Biochemist: The target is a type II toxin-antitoxin system mRNA interferase toxin of the RelE/StbE family, from Bdellovibrionota.

Target sequence: MYKVLETKDVRKSLKKIPVEIQRKYKAWISAVQNGGSENLINFAGFKDKALKGKLRECRASRLNIQYRVIYTEDKMVKEIIVVSVTTHKYEEVIR

Starting minibinder: DKLIVKSNDSTEILLAIIRWMMHATEETPEILVVIRNGKTVELDRSKFRSLAEAAQAAGDGEVEEVQ

In silico complex, binder last:
Amino acid sequence: MYKVLETKDVRKSLKKIPVEIQRKYKAWISAVQNGGSENLINFAGFKDKALKGKLRECRASRLNIQYRVIYTEDKMVKEIIVVSVTTHKYEEVIR
Amino acid sequence: DKLIVKSNDSTEILLAIIRWMMHATEETPEILVVIRNGKTVELDRSKFRSLAEAAQAAGDGEVEEVQ
């Protein structure tokens, strides 16, 4: 199973978002724990994709129309680190 | 000979660690120096087998495992 880690800032941001998004995030966690980003194909709503540019080391999944999970994945050691859970302005988080 | 990141933003620090670990070339310094809230941590890339290990070494509670 994949290990999923979160930063303190992610934990803080989760407390501030709507409960239905928190539930979607927990479902996303379970999905990636059970097979990494490849398992997200089995769940239609996440629309997972690789990012480019400054975030090329990262992927993003949708929790809904407004919210994204930005994360990195290491398939060799089966680890995922959640970098940010934020609105679709995720490029501004990197600036 | 060292790469320095000075920031109080955990996301910025984490992304610096990610780039330093995942896109290392022969020109990438082996030592990353993280300066956060007046504290300094030196990370040696050769000591870590995973990004999670490096991120955890960067500071107390920088990343925590879910569940």

Structural biologist: Every structure and outcome here is a computed prediction, not a measurement.

Biochemist: The first variant puts T11E, R19K and H23S into the binder. T11 grazes target D9 and V83, R19 hydrogen-bonds to the target's K54 backbone, and H23 lies against target R56 and E57, hydrogen-bonding to the latter. Do these substitutions help or hurt?

Structural biologist: They help greatly in the prediction, and this becomes the working design. E11 packs against target Y90 and hydrogen-bonds to it. K19 keeps the backbone bond and adds a salt bridge to target E57, despite the positive R56 nearby, while S23 still bonds to E57. Better polar pairing may explain the gain, though no substitution can be credited alone.

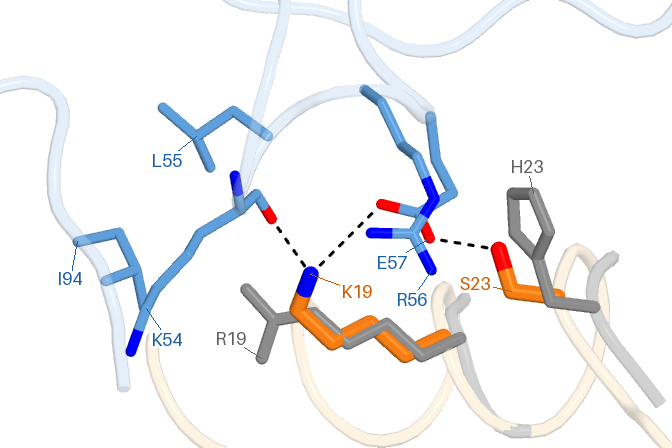
R19K and H23S beside target K54, R56 and E57, with old side chains gray, new ones orange and target residues blue. The close-ups each come from a single predicted structure, whose polar contacts are dashed; only those that persist from model to model count as bonds in the text.

Biochemist: Binder E62, in a loop, only brushes target E6, T7 and K8. True or false: E62V would cost some binding.

Structural biologist: False; predicted binding improves, and V62 joins the working design. Valine makes equally little contact, but binder Q56 and V66 now rest on target L5, while binder L15 leaves target L55. Removing a negative charge near target E6 may help the segment settle.

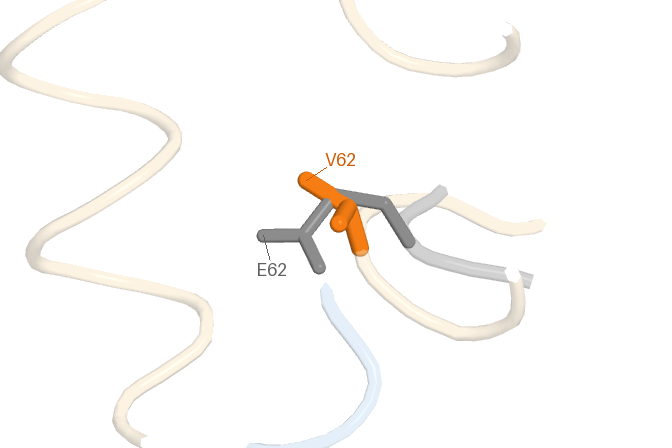
E62V, with no target residue close enough to be drawn.

Biochemist: Binder K19 and S23 both engage target E57, while V62 stays at the margin. What is the expected effect of K19R, S23R and V62S?

Structural biologist: They are expected to diminish binding sharply. R19 loses the salt bridge to target E57. R23 forms one instead, but brings its charge near target R56, and binder M22 comes off target T72. Poorer charge placement is plausible, although the loss of V62 could also matter.

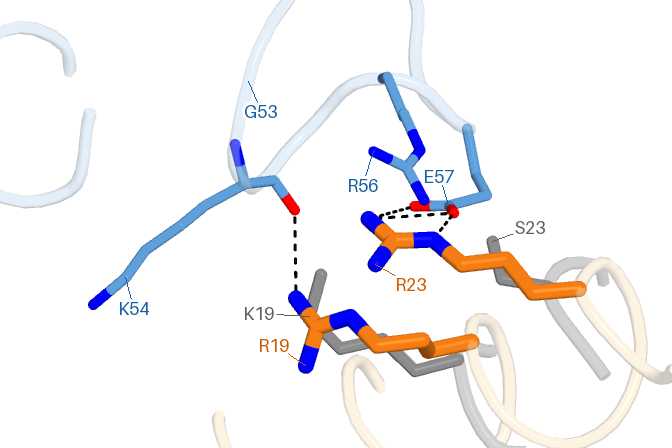
S23R and K19R beside target K54, R56 and E57.

Biochemist: The binder's terminal residue, Q67, has no steady contact with the target. Weaker or stronger with Q67V?

Structural biologist: Neither, as modelled, so the working design stays. Valine finds no lasting partner either, which probably explains the indifference.

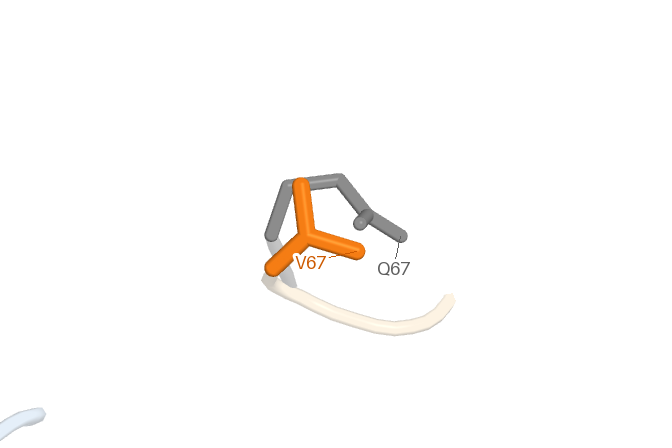
Q67V, with no target residue near enough to show.

Biochemist: On a binder strand, E64 pairs its backbone with target E6 and forms a salt bridge with target R11. Would E64L be an upgrade?

Structural biologist: No, more of a wash in the prediction, and it is not kept. The backbone bond survives, and leucine leans against target K8 and R11. Packing along their long side chains may offset the lost salt bridge.

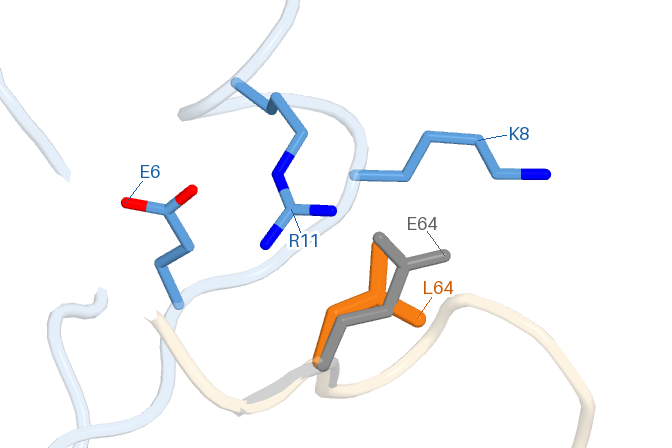
E64L beside target E6, K8 and R11.

Biochemist: In the binder's second helix, L51 sits against target T72 and I81, and Q56 against target L5. Do L51A and Q56E, with Q67V at the free end, help or hurt?

Structural biologist: Neither, by the prediction, and none is adopted. A51 hardly reaches target I81, and V67 only skims target Q33. However, E56 gains a salt bridge to target K3, and binder A52 shifts onto target E79 and I81, possibly compensating for the missing leucine.

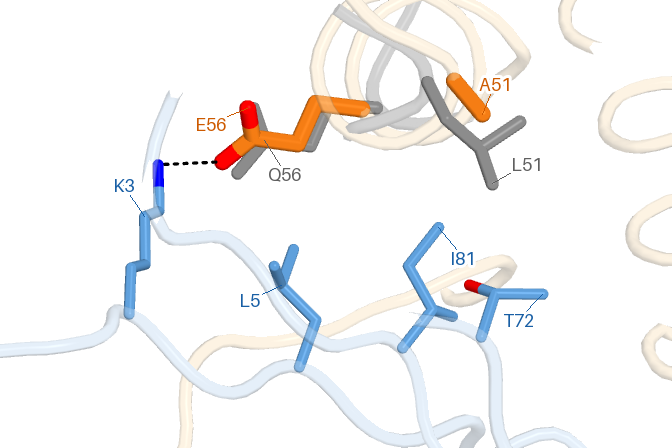
Q56E and L51A with target K3, L5, T72 and I81.

Biochemist: Now L51A, E64L and Q67V come together, altering the contact with target T72 and I81, the bridge to target R11, and the free end. True or false: this would cost binding.

Structural biologist: False; predicted binding is retained, though the working design stays. L64 now lies on target L5, T7 and I81. V67 pairs its backbone with target V4 and touches target E6 and I29, as binder V66 does in the starting design. The strand seems to slide by a residue, perhaps making up for A51's scant contact.

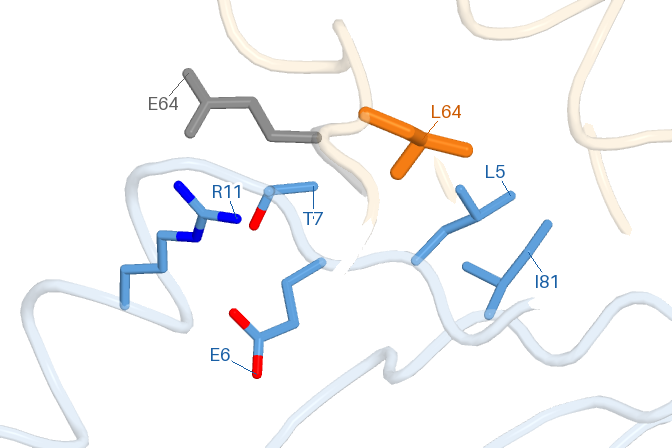
E64L among target L5, E6, T7, R11 and I81.

Biochemist: In the working design, E11 makes a backbone hydrogen bond with target D9, S23 bonds to target E57, and V63 covers target L5 and E6. What effect should I expect from E11Q, S23V and V63D?

Structural biologist: A large loss of predicted binding. The binder cannot be placed reliably, so there are no contacts to interpret. Valine lacks serine's hydroxyl, and aspartate would put charge beside the target's hydrophobic L5; either might contribute.

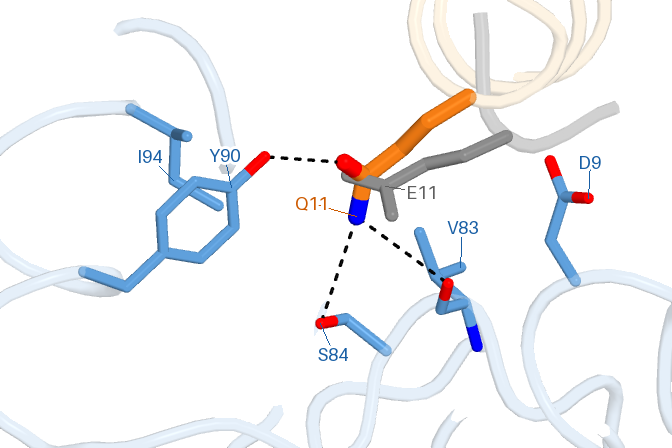
E11Q with target D9, V83, S84 and Y90.

Biochemist: Binder I18, in the first helix, rests on target E57 and T72. V62 is peripheral, and V63 meets target L5 and E6. Weaker or stronger with I18N, V62Q and V63H?

Structural biologist: Much weaker, as computed, with no dependable binding arrangement. Each substitution makes a hydrophobic side chain more polar. Lost packing at binder positions 18 and 63 is a reasonable suspicion, but their effects cannot be separated.

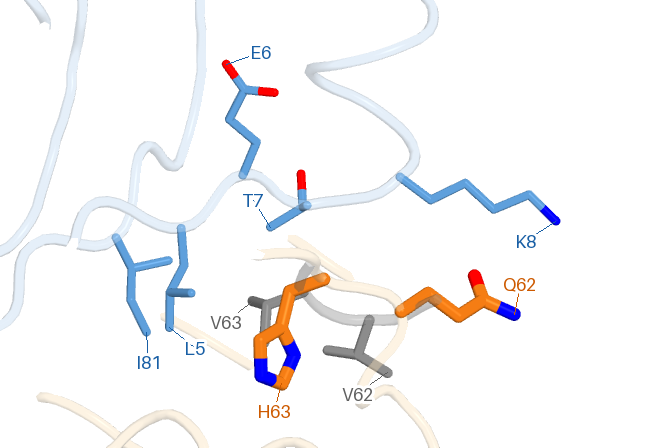
V63H and V62Q with target L5, E6, T7, K8 and I81.

Biochemist: Binder S10 hydrogen-bonds to target D9 through both backbone and side chain. Suppose S10P goes in. Is that an upgrade?

Structural biologist: No, the prediction is about level, and serine stays. Proline gives up those bonds and nestles against target D9 instead. Proline is often tolerated at the start of a helix, which may apply here.

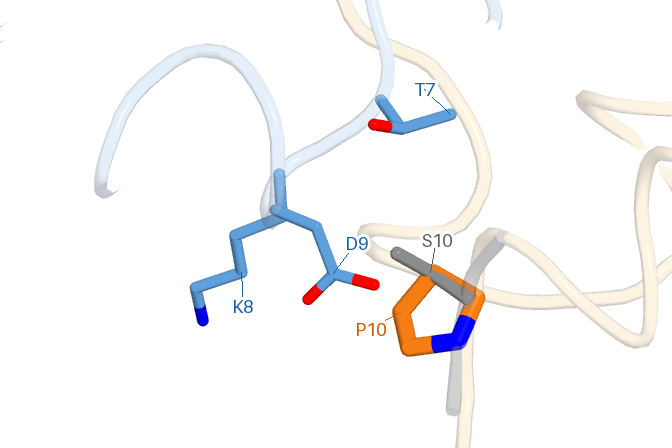
S10P beside target T7, K8 and D9.

Biochemist: Binder E11 has its backbone bond with target D9, and V62 makes little contact. E65 touches target K3 and has a backbone bond with target R11. Do E11K, V62L and E65L help or hurt?

Structural biologist: Neither, in the prediction, so they are dropped. K11 reaches target V93, L62 remains marginal, and L65 still meets target K3. Neither glutamate forms a salt bridge with the target in this arrangement, which may make them replaceable.

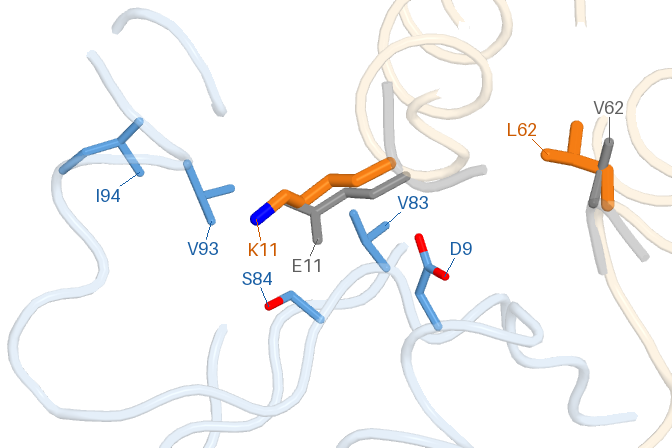
E11K and V62L with target D9, V83, S84 and V93.

Biochemist: Binder V63 lies on target L5 and E6, E64 bonds to target E6 and R11, and Q67 is free. True or false: V63G, E64L and Q67V would cost binding.

Structural biologist: False; modelled binding improves, and this becomes the working design. Binder G63, E65 and V67 pair backbones with target K8, E6 and V4, respectively. L64 covers target L5 and I81, V67 reaches target I29, and binder E11 gains a bond to target S84.

E64L and Q67V bring no predicted gain singly, or together alongside L51A. Glycine's flexibility may let the shifted strand pair more fully, though keeping L51 could matter too.

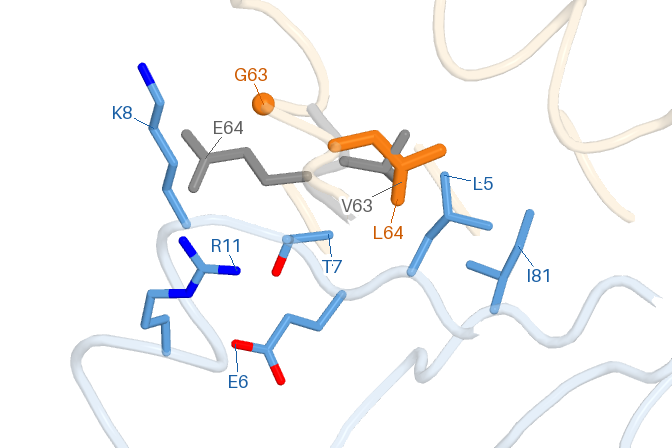
E64L and V63G among target L5, E6, K8, R11 and I81.

Biochemist: Binder E11 now bonds to target S84 and Y90, A55 grazes target I81, and V67 fits against target V4, L5, E6 and I29. What is expected of E11V, A55V and V67Q?

Structural biologist: They are expected to reduce binding. V11 loses those hydrogen bonds, and V55 gains no real packing. Q67 keeps the backbone pairing and bonds to target E6, but leaves target L5. Binder G63 and S50 also lose their bonds to target K8 and E79, so the cost may be spread out.

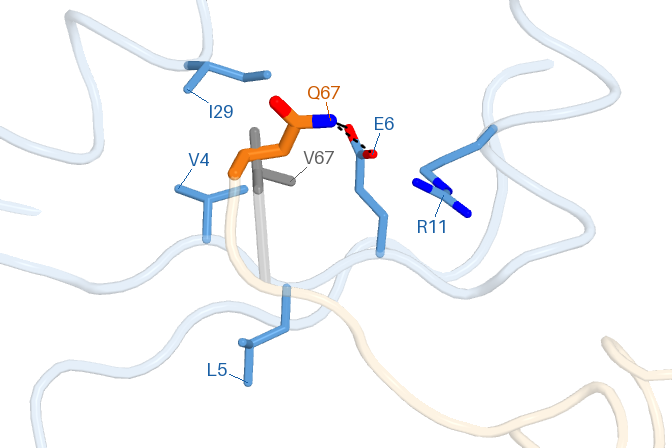
V67Q with target V4, L5, E6 and I29.

Biochemist: Binder G63 pairs its backbone with target K8. Weaker or stronger with G63W?

Structural biologist: Weaker, the prediction says. The backbone bond disappears, and the large ring scarcely engages target E6, T7 and K8. Binder L14 also leaves target I81. This loop probably needs a shape that glycine adopts more easily.

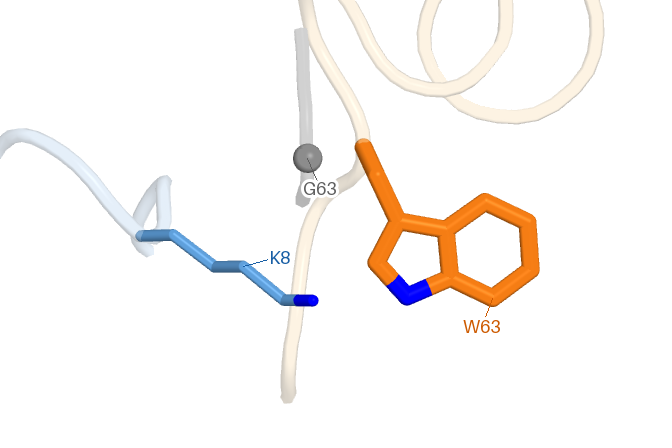
G63W beside target K8.

Biochemist: Binder L14 sits on target I81 and V83, S23 bonds to target E57, and G63 to target K8. Would L14E, S23A and G63A be an upgrade?

Structural biologist: No, a steep predicted downgrade, without a trustworthy placement of the binder. Putting glutamate against a hydrophobic patch is a likely cause, although the variant also gives up serine's hydroxyl and glycine's flexibility.

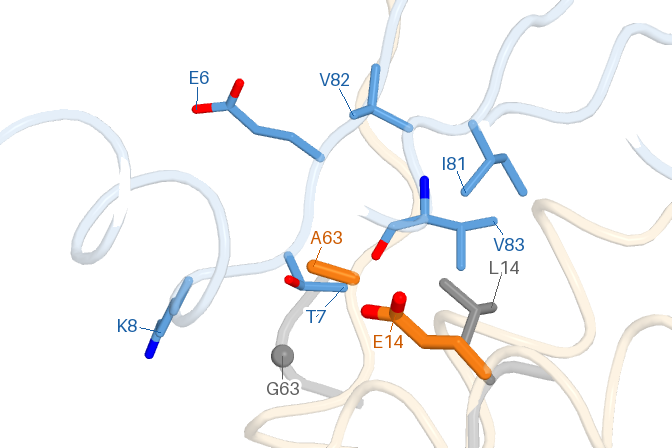
L14E and G63A laid onto the working design's pose, with target E6, K8, I81 and V83.

Biochemist: Binder S10 bonds to target D9, E11 to target S84 and Y90, and V67 lies by target V4 and I29. Do S10N, E11D and V67R help or hurt?

Structural biologist: They hurt badly, as modelled. N10 loses its bond, and the shorter D11 keeps target Y90 but sits near the similarly charged target D9. R67 gains a salt bridge to target E6, yet binder L14 and L15 lose some packing and G63 its backbone bond. Those disruptions apparently outweigh the new bridge.

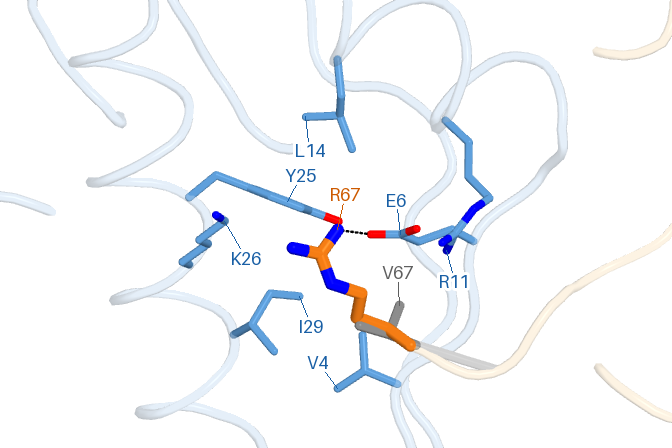
V67R with target V4, E6, R11 and I29.

Biochemist: Binder E65 pairs backbones with target E6 and lies along target K8 and R11, forming salt bridges with both. What is the expected effect of E65D?

Structural biologist: It is expected to diminish binding greatly. Aspartate keeps the backbone pairing and the bridge to target R11, but loses the packing and the bridge to target K8. Binder G63 also lets go of K8. With charge unchanged, reach seems to matter, and aspartate's poorer fit in strands may contribute.

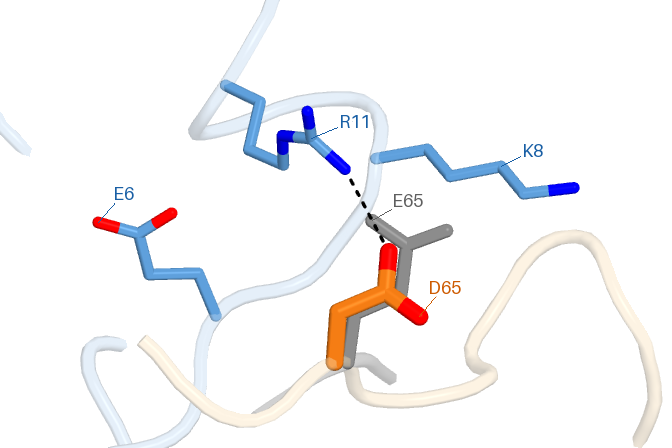
E65D beside target E6, K8 and R11.

Biochemist: Binder L14 covers target I81 and V83, I18 meets target E57 and T72, and S50 hydrogen-bonds to target E79. Weaker or stronger with L14S, I18N and S50Y?

Structural biologist: Far weaker in the prediction, and no convincing complex emerges. Polar residues at binder positions 14 and 18 probably undermine the helix's hydrophobic face. The tyrosine's part is unknown.

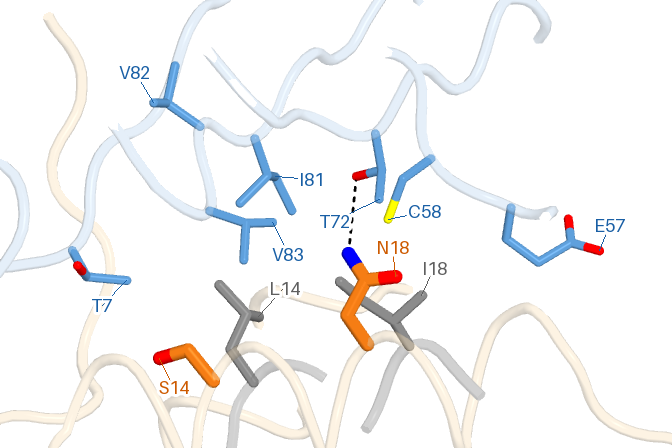
I18N and L14S with target E57, T72, I81 and V83.

Biochemist: Which design comes out best overall?

Structural biologist: The one carrying T11E, R19K, H23S, E62V, V63G, E64L and Q67V. It is predicted to bind far better than the start, with a confidently modelled interface.

Its sequence: DKLIVKSNDSEEILLAIIKWMMSATEETPEILVVIRNGKTVELDRSKFRSLAEAAQAAGDGVGLEVV

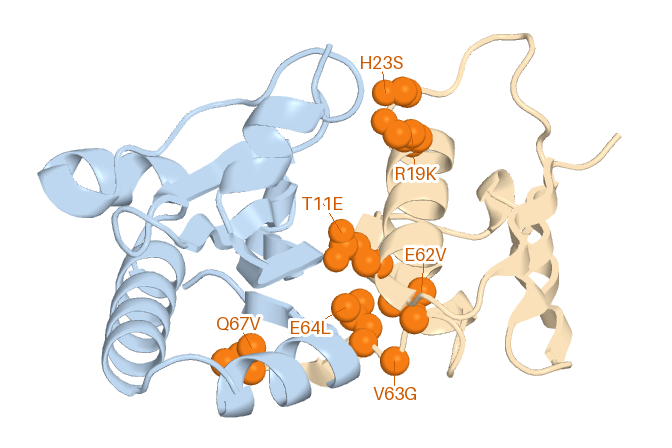
The whole final complex, with the target pale blue, the binder pale orange and side chains that differ from the start as orange spheres.

Biochemist: What does this target want from a binder?

Structural biologist: The predictions favor a hydrophobic helix face, with binder L14, L15, I18 and M22 over target L55, E57, T72, I81 and V83. Around it, they favor polar partners: binder E11 for target S84 and Y90, and binder K19 and S23 for target E57. That evidence comes from contacts and grouped substitutions, so individual requirements are less certain.

They also favor a strand paired along target V4 to K8. In the binder, that means uncharged valine at 62, glycine at 63, hydrophobic side chains at 64 and 67, and a glutamate at 65 long enough to reach target K8 and R11. These preferences seem interdependent, since E65 can be replaced in a variant that precedes the strand's shift.

They disfavor bulk at binder position 63, a shorter acid at 65, and combinations that make 14 or 18 polar. A new salt bridge is not enough to justify losing packing or backbone bonds.